# Fitting a nanobody to a mixed surface on a CENP-V/GFA protein

How do you cover an oily patch when charged groups sit right beside it? That is the problem posed by this site on a CENP-V/GFA domain-containing protein from Penicillium. Its strands carry aliphatic and aromatic side chains among charged ones, and its loops add acids and exposed backbone. A binder has to shield the nonpolar parts from water without stranding the polar ones.

The target sequence, which may be one domain of the protein: MMTGSCLCNANKYQIEEKNIIRKITCHCARCRKISGGWSTTNLVVQKEGFKLTSTSTWQTLVPGLSHATSTFNPSLPDKRHGHICFCRHCGSVMYREAEVDGFRDLYFVPVGSLDDIDYVREMKEEEWY

The starting binder, a 124-residue nanobody (VHH): QVQLVESGGGLVQAGGSLRLSCAASGRTSRIFAYGWFRQAPGKEREFVAAILAYNNYPYYADSVKGRFTISRDNAKNTVYLQMNSLKPEDTAVYYCAATVRFTFDFGAEDFDYWGQGTQVTVSS

Predicted structure:
């Protein structure tokens, strides 16, 4: 059982480790803008293993960019929409989800919101550009 | 390492049915998706169908939608391709494939592991 929280602790979650599929670091332009850094690193988690354990009110951003690499099919229009879910008080991103058939039961959870990152440091990760 | 072994090919008349099987063995726990590809003589290998390992969500090439069904038996590590309403243009060597990479696209270049192939011949 892994736990995570936003900066102000108004939002907290639990992740069942068995429902973690992958660790992905993406370097695409959208991920740079989402993080404000060079990349995003996320756990790909099945929604059934993700639970909010305490909450305050928080807002889903308008339908925006889903997590997707922009590099492997440049001929597709940028139609991959999704939601960025964040704490409305402190701004911490808690998870993202994609509006892509076959992937709608997944959350993309930023590793930086985990309370203890030691386990995920050792996980094999995939890199996207 | 992952090994893939296809079976179930053969000769069938147009309008008939065949079911292909692909037995997966080795380090299968990391497989993200399985796929079926086919190659007719003198043509490039083309995508037929794919299935996501974590939720069994299927994808199909337009040329086979409504006629072919991909499925899995998780307990047996076996992927199936049920081919109905077969046409002479379905004649090809069919290959089972697998990838460990997380991807939204299913081109042949996205798959790392390949079977030896099984011949399907559809006579008129």

Numbering runs sequentially along each chain and follows no antibody scheme. All structures and binding outcomes here come from calculation, not from experiment. A script picks the mutations, which are always in the binder, and each mutant is compared with the parent sequence, meaning the best design up to that point.

1. Y54S changes a CDR2 tyrosine that rests on target I21, D105 and L106 and hydrogen bonds to target D105 and the G102 backbone. The result is a large predicted loss, with no reliable placement of the nanobody. Serine keeps a hydroxyl, but probably lacks both the reach and the packing surface of the ring.

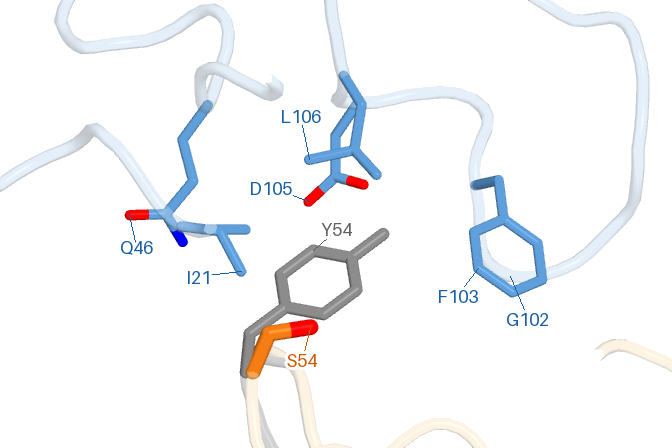
Y54S laid onto the parent's pose near target I21, G102, D105 and L106, with the old side chain gray, the new one orange and target residues blue. These views use one predicted model apiece and draw its polar contacts as dashes; the text counts only contacts that most of the models share.

2. R101L replaces a CDR3 arginine that only grazes target E126. It is predicted to impair binding severely, and no dependable pose emerges. So slight a contact hardly explains this, though the positive charge may matter near the glutamate, or the arginine may support the loop's shape.

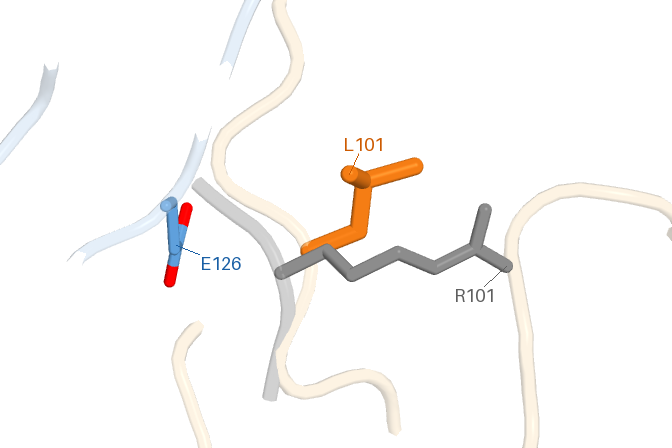
R101L laid onto the parent's pose, beside target E126.

3. A108V enlarges a CDR3 alanine that has no lasting contact with the target. The calculation favors it, and it joins the parent sequence. Valine makes no lasting contact either, so any benefit is presumably indirect, perhaps through steadier packing of the loop.

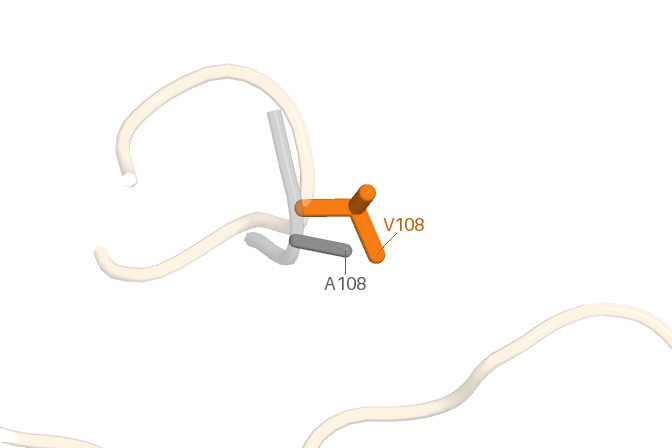
A108V, with no target residue close enough to be drawn.

4. Y54I returns to the CDR2 tyrosine, which in this parent also lies against target Q46 while keeping its other partners. The mutant is strongly disfavored by the calculation and has no trustworthy pose. Isoleucine offers nonpolar bulk but no side-chain hydrogen bond. Taken with serine, it suggests that this spot needs a broad packing surface and a polar tip together.

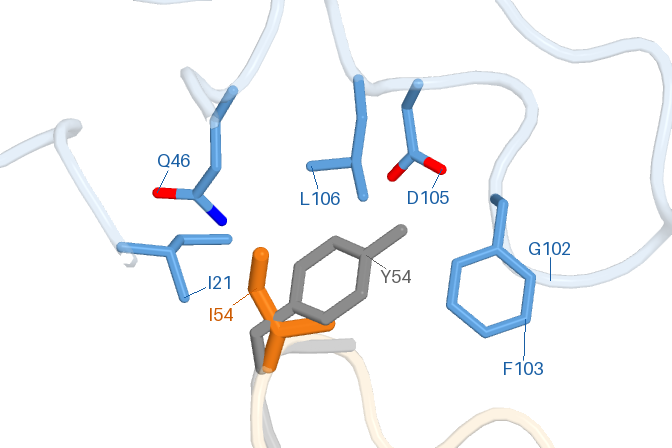
Y54I laid onto the parent's pose, among target I21, Q46, D105 and L106.

5. Y57R/V100W/F104M alters three contacts. Binder Y57 lies over target D101 and G102, binder V100 hydrogen bonds through its backbone to target R22, and binder F104 leans on target F103. A large predicted loss follows, and the binding mode becomes uncertain. Removing two rings could cost packing, and tryptophan could crowd the backbone bond, but the effects cannot be separated.

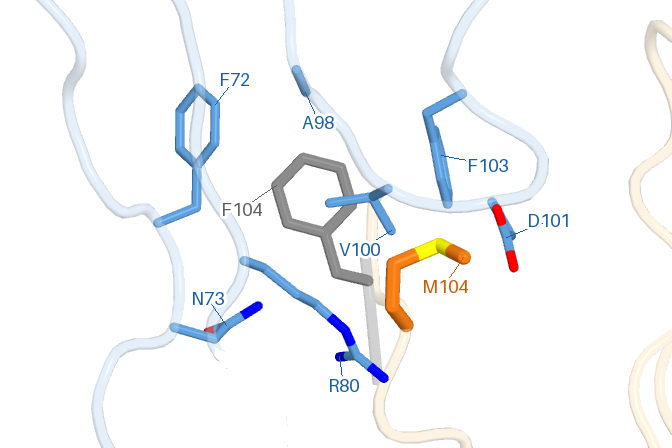
F104M laid onto the parent's pose, near target F72, R80, A98 and F103.

6. Y57A/Y59W/F102L touches both CDR2 and CDR3. Binder Y57 covers target D101 and G102, while Y59 packs against target D101 and bonds to its backbone. Binder F102 nestles among target R22, I24, V44, F103, L106, F108 and W128, with a backbone hydrogen bond to E126. The trio is predicted to impair binding greatly, leaving no convincing pose. Leucine may underfill that largely nonpolar pocket, although either tyrosine mutation could be responsible too.

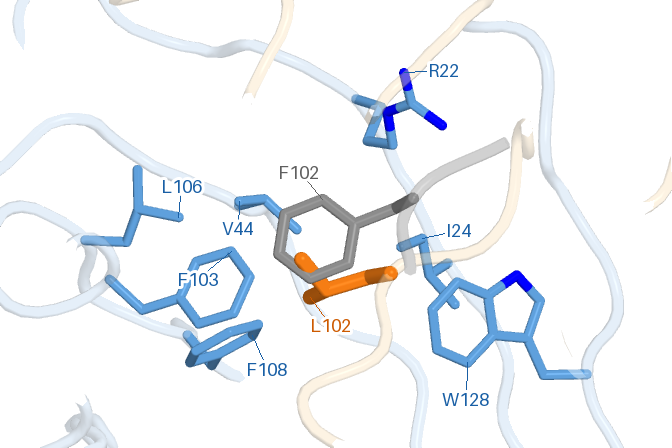
F102L among target I24, V44, F103, L106, F108 and W128.

7. L52I swaps a CDR2 leucine, which sits against target G102 and F103, for its isomer. The calculation strongly disfavors the swap and cannot place the nanobody with confidence. Size and greasiness are unchanged, so shape is the likely issue: isoleucine branches closer to the backbone and may fit poorly here or distort CDR2.

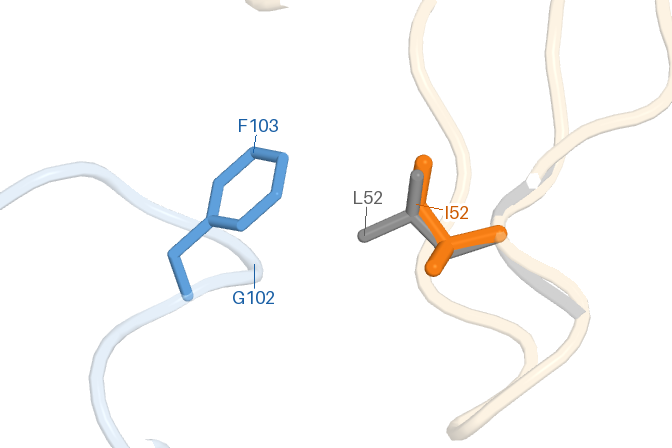
L52I laid onto the parent's pose, next to target G102 and F103.

8. Y54W/Y59F/F104M changes the binder tyrosine that bonds to target G102 and D105, the one that bonds to the target D101 backbone, and the phenylalanine resting on target F103. The predicted loss is large, with no settled pose. Both tyrosine positions stay aromatic but lose their hydroxyls, which may leave the target loop short of polar partners. No single mutation can be blamed.

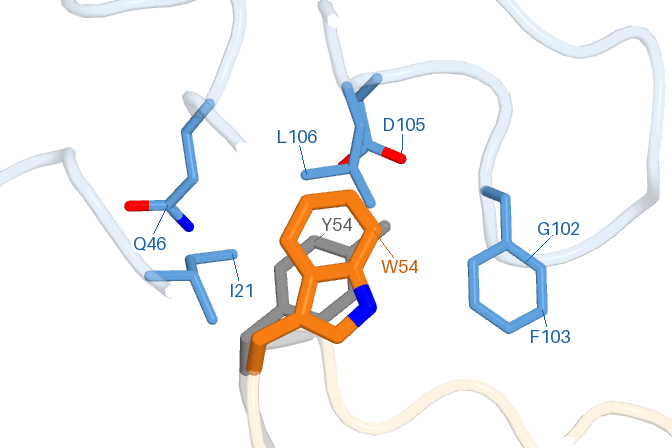
Y54W laid onto the parent's pose, near target I21, Q46, G102 and D105.

9. T103S removes a methyl group from a CDR3 threonine that just brushes target F103. This is predicted to improve binding and is carried forward. Serine brushes the same residue, while its neighbor, binder F104, picks up packing against target W128. An unbranched side chain may let the loop settle more comfortably.

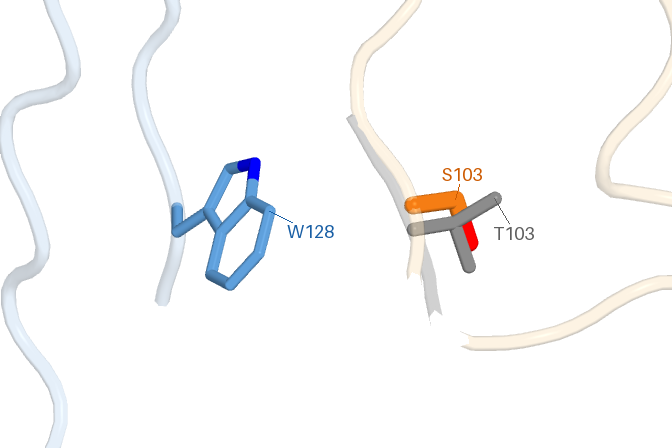
T103S beside target W128.

10. A53V/D105E/D110N involves just one contacting residue, binder D105, which now lies against target L76. Binder A53 in CDR2 and D110 in CDR3 have no consistent target partner. The combination gives a predicted gain, and all three mutations enter the parent sequence. None of the new side chains holds a steady contact, so the interface offers no direct explanation. Internal packing or the removal of a negative charge might contribute.

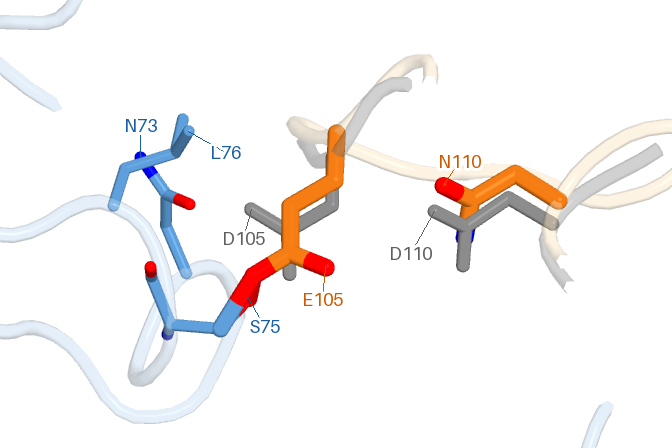
D105E and D110N, shown with target N73, S75 and L76.

11. E105Q neutralizes the new binder glutamate, which has no stable hold on the target. Predicted binding is essentially unchanged, so the parent keeps E105. Glutamine only skims target S75, and charge at this position appears to matter little.

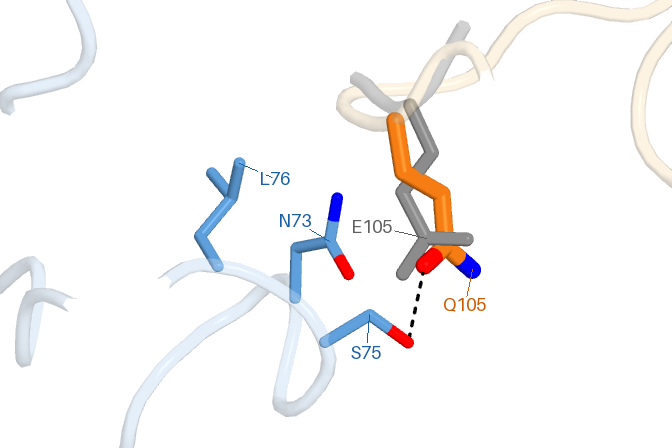
E105Q near target N73, S75 and L76.

12. Y54G/F102K/S103A replaces the binder tyrosine bridging target I21, G102 and D105, the phenylalanine in the pocket around target I24 and V44, and the serine that lightly touches target F103 and W128. The mutant is heavily disfavored by the calculation, with no credible pose. Glycine gives up all of the tyrosine's side-chain contacts, and lysine would bring a charge into oily surroundings next to target R22. Either could be enough, and the effect of S103A is unknown.

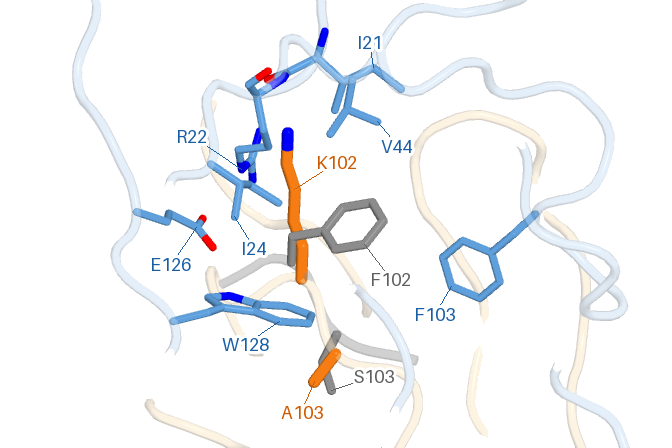
F102K and S103A laid onto the parent's pose, near target R22, I24, V44 and W128.

13. E105D shortens the binder's noncontacting glutamate back to the original aspartate. The calculation finds little difference, and E105 stays. Aspartate grazes target L76, and binder Y59 loses its packing against target D101. Because this reversal is about neutral, the predicted gain in mutant 10 probably comes from A53V, D110N or both.

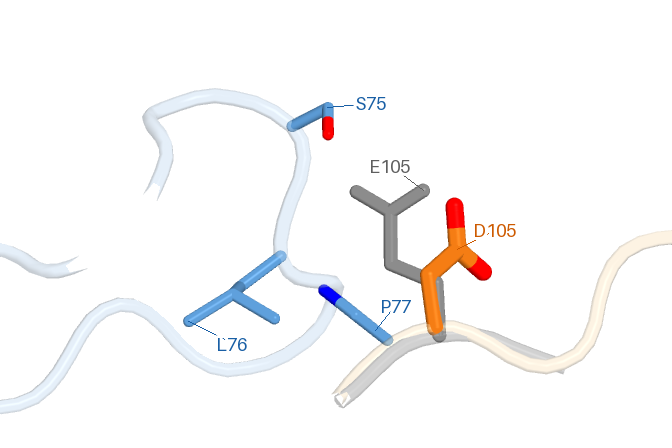
E105D near target S75, L76 and P77.

14. I31W/Y57Q/F104T spans all three CDRs. Binder I31 makes glancing contact with target R22, Y57 covers target D101 and G102, and F104 now sits against target A98, F103 and F108. Together the mutations are predicted to impair binding sharply, and the pose is left in doubt. Smaller polar residues probably cannot replace the two rings' packing, though the added tryptophan may also interfere.

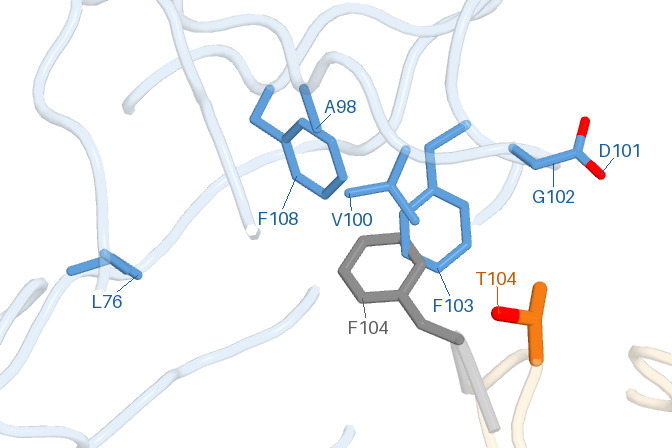
F104T near target L76, A98, F103 and F108.

15. F32E/V100Q/F104Y changes binder F32, which rests on target F103, binder V100, whose backbone bonds to target R22, and binder F104, which meets target A98, F103 and F108. The outcome is a large predicted loss. In the model, binder E32 forms a salt bridge with target R22 but also sits near the like-charged E126, and binder Q100 merely grazes that glutamate. Binder Y104 shifts to target L76, R80, V100 and F103, and binder S103 packs against target W128. Meanwhile, the backbone bonds from binder positions 30 and 100 to target R22 disappear, as does binder F102's contact with target F108. The new contacts apparently do not make up for the disturbed ones.

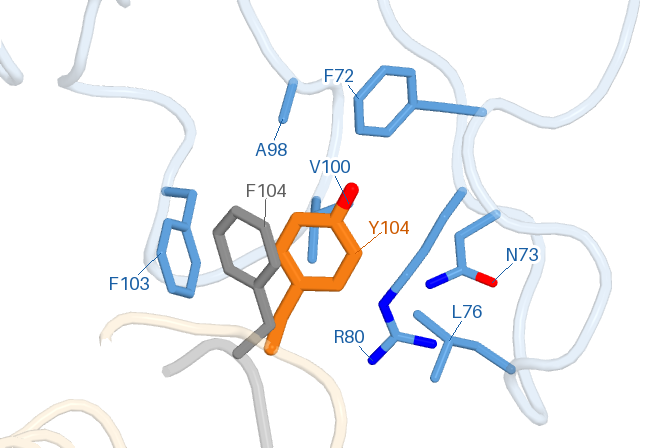
F104Y near target L76, R80, V100 and F103.

16. N55D converts a CDR2 asparagine that hydrogen bonds to the target G102 backbone. The calculation disfavors it by a wide margin and yields no reliable pose. Aspartate is nearly the same shape, but it cannot donate a side-chain hydrogen bond, and its charge would lie near target D105. Both differences plausibly hurt.

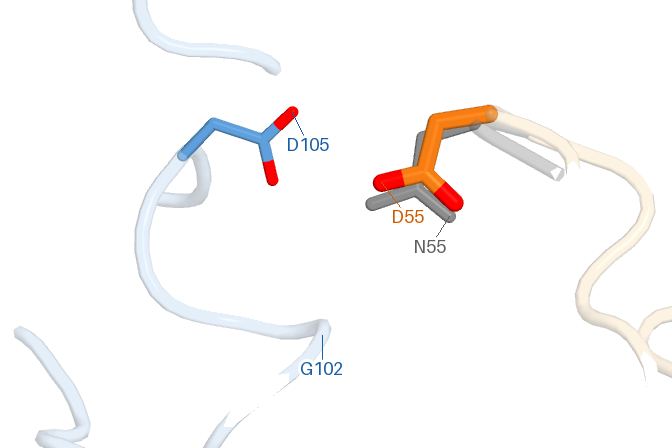
N55D laid onto the parent's pose, beside target G102 and D105.

17. R30S trims a CDR1 arginine whose backbone bonds to target R22, with the two positive charges close together. Predicted binding stays about level, and the parent keeps R30. Serine preserves the backbone bond and removes the charge pairing, which suggests that the side chain contributes little on balance.

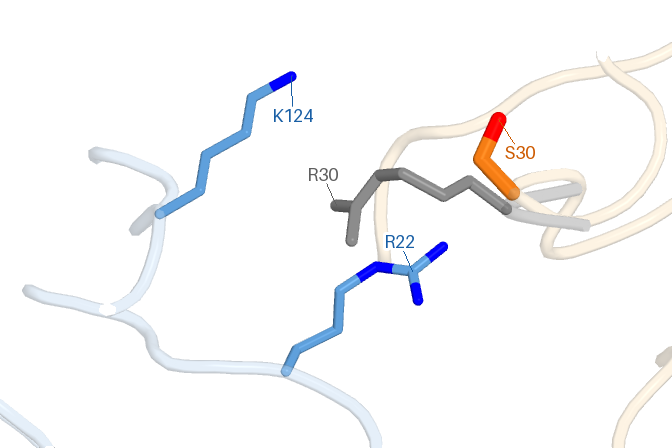
R30S near target R22 and K124.

The best design overall is mutant 10, which carries A53V/T103S/D105E/A108V/D110N relative to the start. Its predicted binding is far better than that of the starting nanobody, although the modelled interface is only moderately confident.

Its sequence: QVQLVESGGGLVQAGGSLRLSCAASGRTSRIFAYGWFRQAPGKEREFVAAILVYNNYPYYADSVKGRFTISRDNAKNTVYLQMNSLKPEDTAVYYCAATVRFSFEFGVENFDYWGQGTQVTVSS

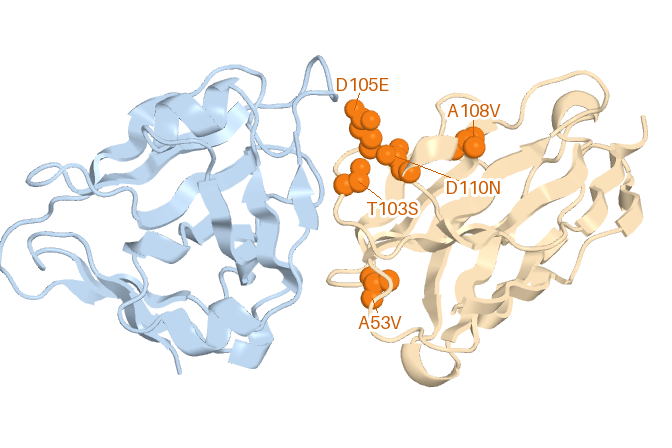
The whole final complex, with the target pale blue, the binder pale orange and the side chains that differ from the start as orange spheres.

So what does this target want? In CDR2, the predictions favor a close match to the target's D101 to D105 loop: leucine at binder position 52, a tyrosine at 54 that both packs and hydrogen bonds, and a neutral donor such as asparagine at 55. Single mutations support each of these. Binder Y57 and Y59 complete the cover, though they are changed only in combinations.

On the nonpolar patch, the models favor aromatic rings. Binder F102 fills the pocket lined by target I24, V44, L106, F108 and W128, while binder F32, F104 and F106 gather around target F103. The evidence here comes from contacts and combined mutations, with F106 untested. The backbones of binder R30 and V100 hold target R22, and arginine is favored over leucine at binder position 101 despite its slight contact.

The predictions argue against stripping rings or hydrogen-bond donors from this core, putting an acid at binder position 55, or assuming that isoleucine can stand in for leucine at 52. They tolerate the variation tried at binder positions 30 and 105. The predicted gains come from small changes with little or no direct contact: serine at 103, valine at 108, and probably V53, N110 or both. The calculation favors keeping the main contacts intact and adjusting the loops that present them.